The target was an ArsR family transcriptional regulator from Nitrobacteraceae.

Target sequence: MFDADNQNSQLLLTNALQALANANTRKIVELLAEGPRSSHELVQVLDSSGEKIRAAMQILQTVGLVSEGKSREGTVYLFNPAGLNLARSWLDRVNFIVDGLGQ

Starting antibody Fv, numbered sequentially along each chain: VH: EVQLVQSGAEVKKPGASVKVSCKASGYKFNSHDIHWVRQAPGQGLEWIGGIFIVVDIPKYRQKFQGRVTMTADTSTSTVYMELSSLRSEDTAVYYCARPRWFVTLVDDPDNIEVWGQGTLVTVSS VL: DVQVTQSPSSLSASVGDRVTITCRSSQSLQDDRGVNHLSWYLHKPGKAPQLLIYEASTRASGVPDRFSGSGSGTDFTLTISSLQPEDFATYYCMQYWRYPFTFGQGTKVEIK

Nothing was measured in a lab, and every structure and outcome below is a computed prediction.

## Candidate 1: VH W101R and D107P

Combining VH W101R and D107P in CDR-H3 was predicted to be strongly deleterious relative to the starting design, which served as the first template. VH W101 had rested against target E34, G35 and R37, while VH D107 had formed a salt bridge with target R72. The mutant could not be placed reliably on the target. Arginine may have been repelled by target R37, and proline removed a charge while constraining the loop, but their effects could not be separated.

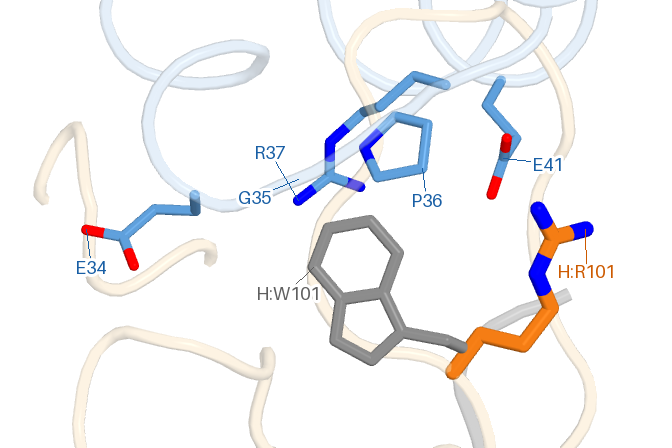
VH W101R laid onto the template's pose near target E34, G35 and R37, with the old side chain in gray, the new one in orange and target residues in blue. These views use one predicted model apiece and draw its polar contacts as dashes; only those that persist from model to model count as bonds in the text.

## Candidate 2: VL D31Y and V35F

The CDR-L1 mutations VL D31Y and V35F were predicted to be beneficial together. The aspartate had made no consistent contact, whereas the tyrosine lay against target S38 and H40 and hydrogen-bonded to the backbone of target T75. Phenylalanine met target E73, as valine had. VL D32 also reached target G74, although VH F102 lost target E41 and CDR-L3 lost its backbone hydrogen bonds to target Q44. Tyrosine's longer reach and broad ring plausibly outweighed those losses. This candidate became the template.

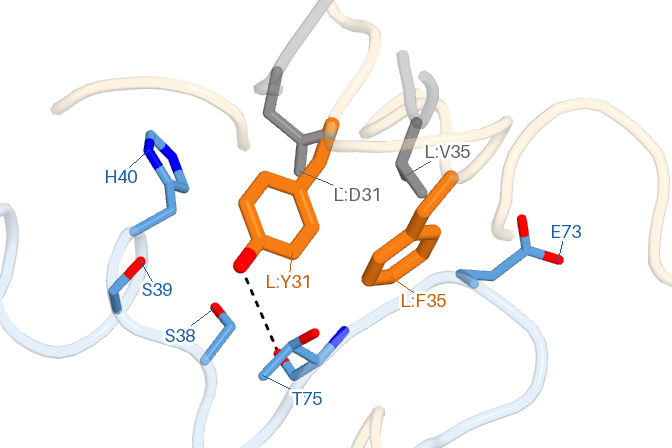
VL D31Y and V35F with target S38, H40, E73 and T75.

## Candidate 3: VL R33M and Y99R

VL R33M with Y99R was predicted to be highly deleterious, and neither was kept. In the template, VL R33 had no stable partner, while VL Y99 in CDR-L3 leaned on target Q44. No dependable model of the new complex emerged. Exchanging an engaged aromatic ring for a flexible, charged side chain seemed the likelier cause, though neither mutation was tested alone.

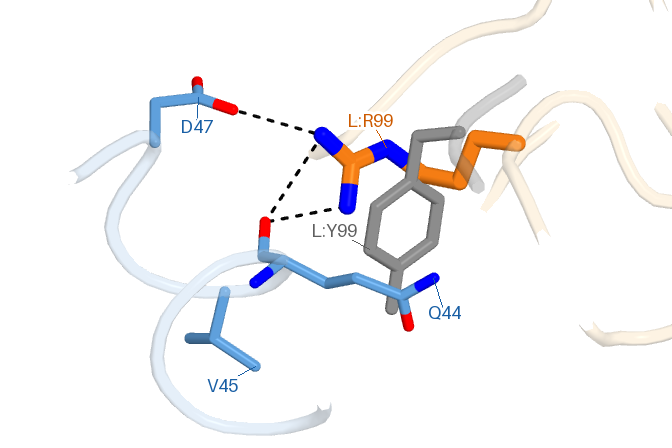
VL Y99R with target Q44, V45 and D47.

## Candidate 4: VL F35V

Restoring valine through VL F35V was predicted to be neutral, so the template kept phenylalanine. Valine touched target R72 instead of E73, and VL H37 gained a hydrogen bond to target E73. Because this candidate differed from the start only by VL D31Y, it pointed to the tyrosine as the source of the earlier gain. Yet VL Y31 lost its contacts with target S38, H40 and T75 here, so those particular contacts did not fully explain its value.

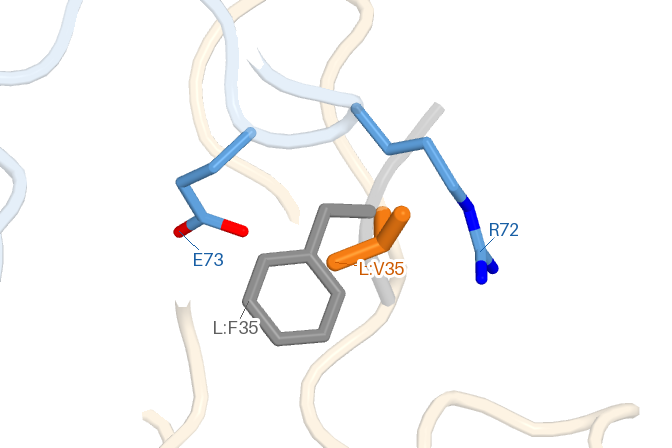
VL F35V beside target R72 and E73.

## Candidate 5: VL W97N

In CDR-L3, VL W97N was predicted to have a neutral effect. Tryptophan had lain against target H40 and made a backbone hydrogen bond to it. Asparagine preserved that bond and replaced the ring contact with a further hydrogen bond to the histidine, apparently an even trade. Elsewhere, VH F102 and L105 picked up target E41 and P36 respectively, while VL Y31 lost its bond to target T75. The template was unchanged.

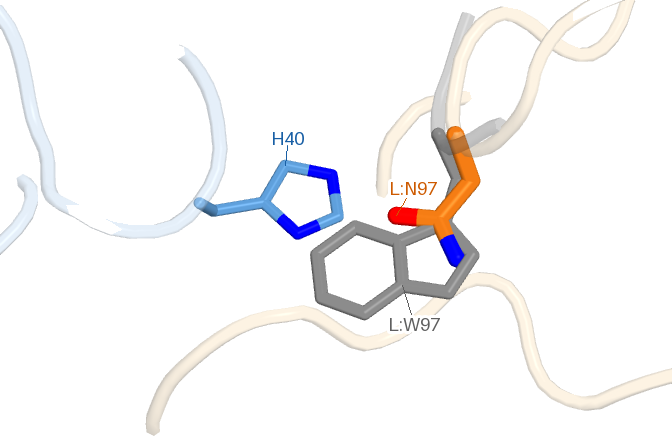
VL W97N beside target H40.

## Candidate 6: VH V54Q

The single CDR-H2 mutation VH V54Q was predicted to be severely deleterious and was dropped. Valine had sat against E30, L31 and E34 on a target helix, and with glutamine the binding arrangement became uncertain. A short hydrophobic side chain probably suited the leucine and the aliphatic parts of the glutamates better than a longer, polar one.

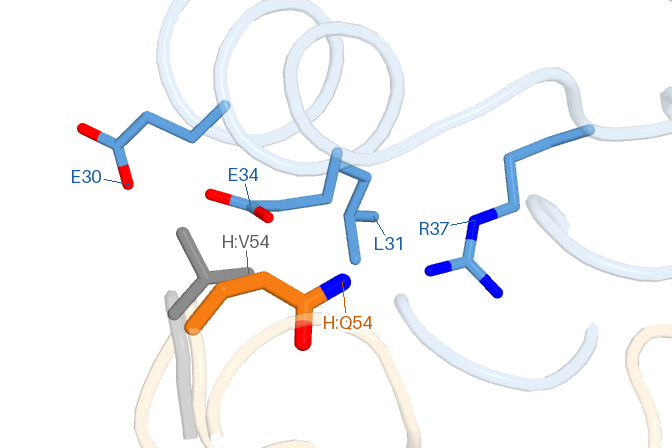
VH V54Q with target E30, L31 and E34.

## Candidate 7: VH V103Q and VL F35I

Pairing VH V103Q with VL F35I was predicted to be deleterious. Glutamine in CDR-H3 kept valine's contacts with target P36 and V76 and added hydrogen bonds to target S71 and E73. Isoleucine touched target R72 as well as E73, but VL Y31 and D32 lost their hold on target T75 and G74. The new bonds may not have repaid the cost of burying an amide beside nonpolar residues, although the isoleucine could also have contributed. Neither was carried forward.

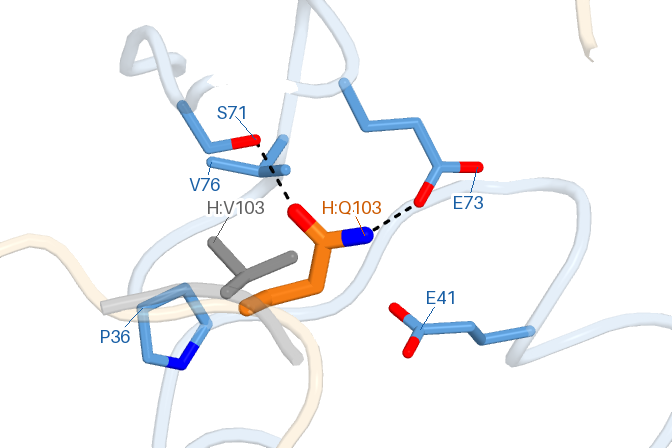
VH V103Q among target P36, S71, E73 and V76.

## Candidate 8: VH N30R and K59W

For VH N30R with K59W, the prediction was strongly deleterious, leaving the template in place. VH N30 in CDR-H1 had only grazed target E34. VH K59 in CDR-H2 had hydrogen-bonded to the backbone of target Q44 and V45 and lain along V45. The mutant's position on the target was unresolved. Tryptophan could hardly mimic lysine's flexible reach toward backbone carbonyls, which made it the more plausible, though unproven, cause.

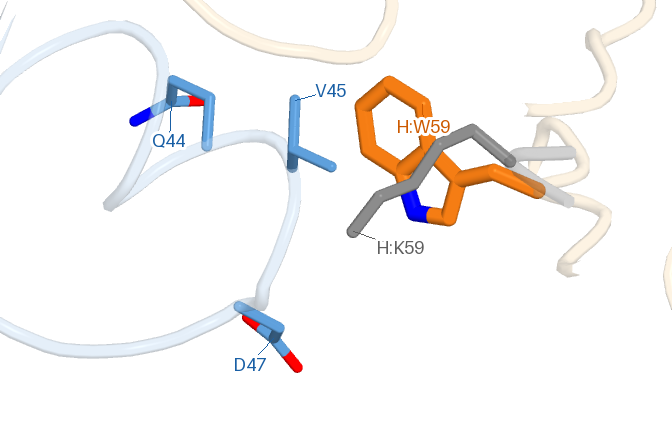
VH K59W laid onto the template's pose near target Q44, V45 and D47.

## Candidate 9: VH V54Y and VL W97K

VH V54Y and VL W97K were together predicted to be very deleterious, and both were discarded. They altered the valine facing target E30, L31 and E34 and the tryptophan on target H40, and no trustworthy complex resulted. Tyrosine, like glutamine before it, may have been too large for VH position 54, but the lysine's share was unknown.

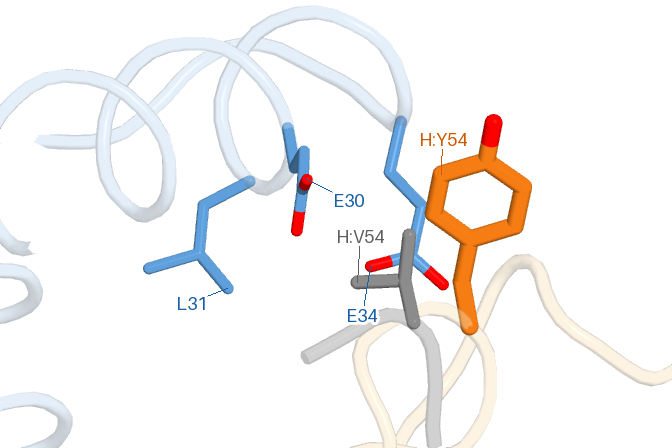
VH V54Y with target E30, L31 and E34.

## Candidate 10: VH F52V

Shrinking a CDR-H2 side chain with VH F52V was predicted to be beneficial. Valine retained the contact that phenylalanine had made with target V45, and VL Y99 now reached that residue too. The smaller side chain may have let this part of the target helix settle more closely between VH and VL while keeping a hydrophobic partner. The mutation joined VL D31Y and V35F in the template.

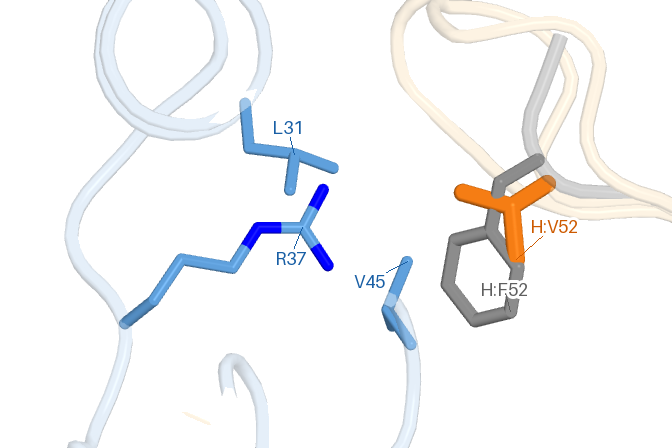
VH F52V with target L31, R37 and V45.

## Candidate 11: VH N30T and VL Y31D

VH N30T plus the reversion VL Y31D was predicted to be deleterious. Threonine turned a marginal contact with target E34 into a hydrogen bond, and CDR-L3 regained backbone bonds to target Q44. Aspartate, however, kept none of the tyrosine's contacts with target S38, H40, E73 and T75, and neighboring VL D32 also disengaged. The result fitted the earlier evidence for VL Y31, without revealing threonine's own effect. The template stood.

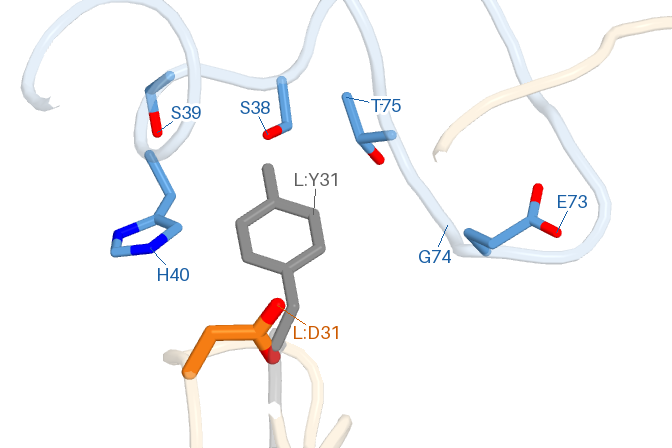
VL Y31D with target S38, H40, E73 and T75.

## Candidate 12: VL W97S and Y99M

The CDR-L3 pair VL W97S and Y99M was predicted to be sharply deleterious and was not adopted. The tryptophan had covered target H40, and the tyrosine target Q44 and V45. Without them, the antibody found no convincing placement. Losing both rings probably left too little surface against this helix.

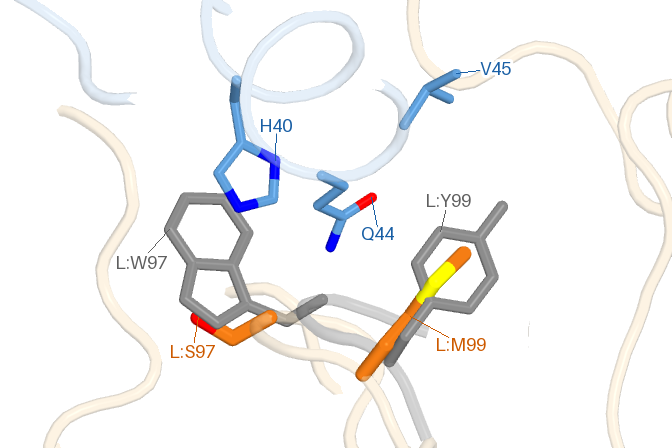
VL W97S and Y99M with target H40, Q44 and V45.

## Candidate 13: VL W97Y and Y99W

Exchanging the aromatics through VL W97Y and Y99W was predicted to be strongly deleterious, so the template was retained. VL Y97 kept the contacts with target H40 and added a backbone hydrogen bond to target Q44, but VL W99 only brushed Q44 and no longer met V45. VL H37 gained contacts, while VH V54, VH K59 and VL Y31 each lost some packing. Aromatic character was evidently not enough, and the larger ring at VL position 99 may have shifted the wider interface.

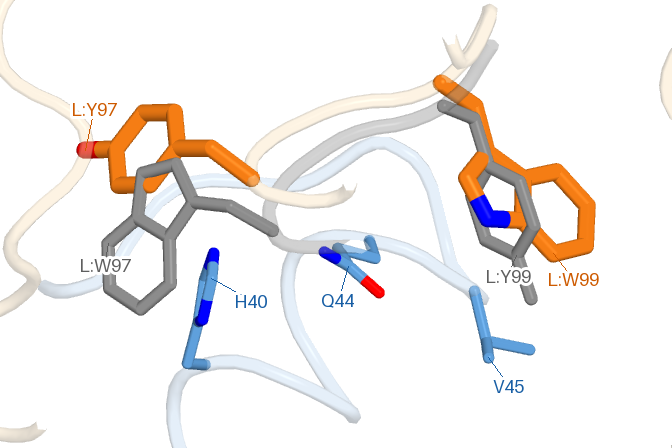
VL W97Y and Y99W with target H40, Q44 and V45.

## Candidate 14: VH S31Y

In CDR-H1, VH S31Y was predicted to be highly deleterious and was set aside. Serine and tyrosine both made only glancing contact with target E34, but the salt bridge from VH K28 to that glutamate disappeared. The bulky ring may have disturbed the neighboring charge pair while supplying nothing in return.

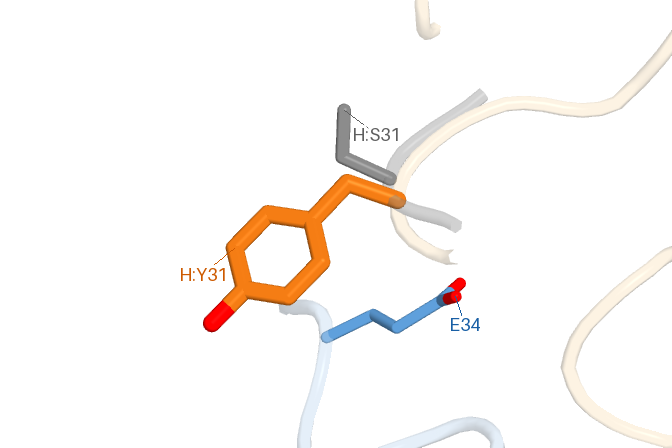
VH S31Y beside target E34.

## Candidate 15: VL F35N and W97P

VL F35N combined with W97P was predicted to be severely deleterious. Asparagine stayed against target E73 and bonded to its backbone, but proline lost target H40 and merely skimmed Q44. VL Y31 also lost target S38 and T75, and gains such as a salt bridge from VH D33 to target R37 did not compensate. Proline restricts the backbone and lacks an amide hydrogen, either of which could have broken the bond to target H40, though its effect was not isolated. Neither mutation was kept.

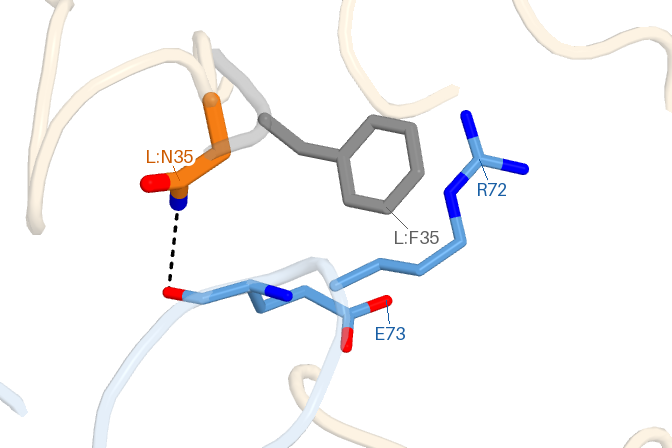
VL F35N beside target R72 and E73.

## Candidate 16: VL F35V and W97N

VL F35V combined with W97N was predicted to be beneficial, and both entered the template. Valine lay against target R72 and E73 and made a backbone-to-backbone hydrogen bond with R72, while asparagine again bonded to target H40 and preserved the backbone link. VH V103 extended to target S38 and E73, and VL Y31 traded target S38 and T75 for S39. Each mutation had been neutral alone, before VH F52V was present, so the gain may have depended on their pairing, on VH V52, or on both.

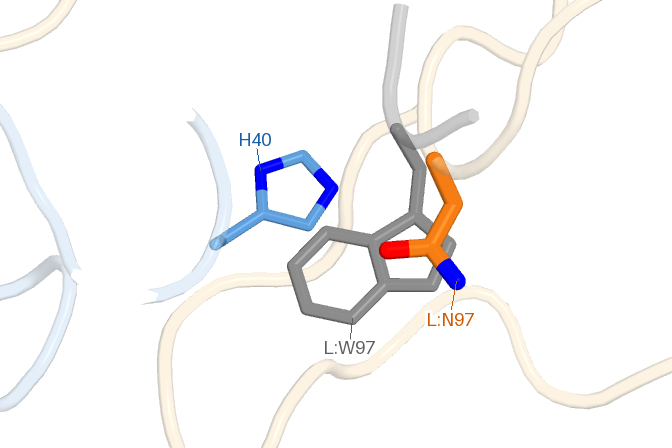
VL W97N next to target H40.

## What the predictions favor

Candidate 16 was the best design overall, with a confidently modelled interface and a large predicted improvement over the start. It carried VH F52V, VL D31Y and VL W97N, with VL position 35 back at its original valine.

Final sequence: VH: EVQLVQSGAEVKKPGASVKVSCKASGYKFNSHDIHWVRQAPGQGLEWIGGIVIVVDIPKYRQKFQGRVTMTADTSTSTVYMELSSLRSEDTAVYYCARPRWFVTLVDDPDNIEVWGQGTLVTVSS VL: DVQVTQSPSSLSASVGDRVTITCRSSQSLQYDRGVNHLSWYLHKPGKAPQLLIYEASTRASGVPDRFSGSGSGTDFTLTISSLQPEDFATYYCMQYNRYPFTFGQGTKVEIK

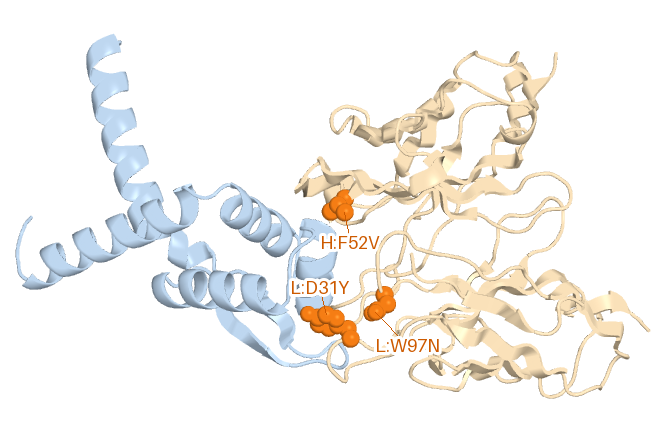
The whole final complex, with the target in pale blue, the binder in pale orange and the side chains that differ from the start as orange spheres.

In VH, the predictions favor compact hydrophobic side chains against the target's helices: V52 on target V45, V54 on target L31 and E34, and V55 on target K27 and L31. Lysines flank them, with VH K28 pairing with target E34 and VH K59 bonding to the backbone of target Q44 and V45. The favored CDR-H3 keeps aromatic W101 and F102 against target E34, G35 and E41, and aliphatic V103 and L105 over target P36, V76 and L78. Of these positions, only VH 52 and 54 were varied alone.

In VL, the predictions favor tyrosine at 31 beside target S39 and H40, and tyrosine at 99 against target Q44. Position 97 did best with a residue that preserved the backbone bond to target H40, particularly hydrogen-bonding asparagine when paired with a small valine at 35 against target R72 and E73.

The predictions argue against longer or bulkier side chains at VH 54 and a large ring at VH 31. With less certainty, because the mutations came in pairs, they also disfavor proline at VH 107 or VL 97, glutamine at VH 103, and replacing VH K59, VH W101 or VL Y99. Extra hydrogen bonds were a poor guide on their own, since several candidates gained them, lost existing contacts and were predicted to be deleterious.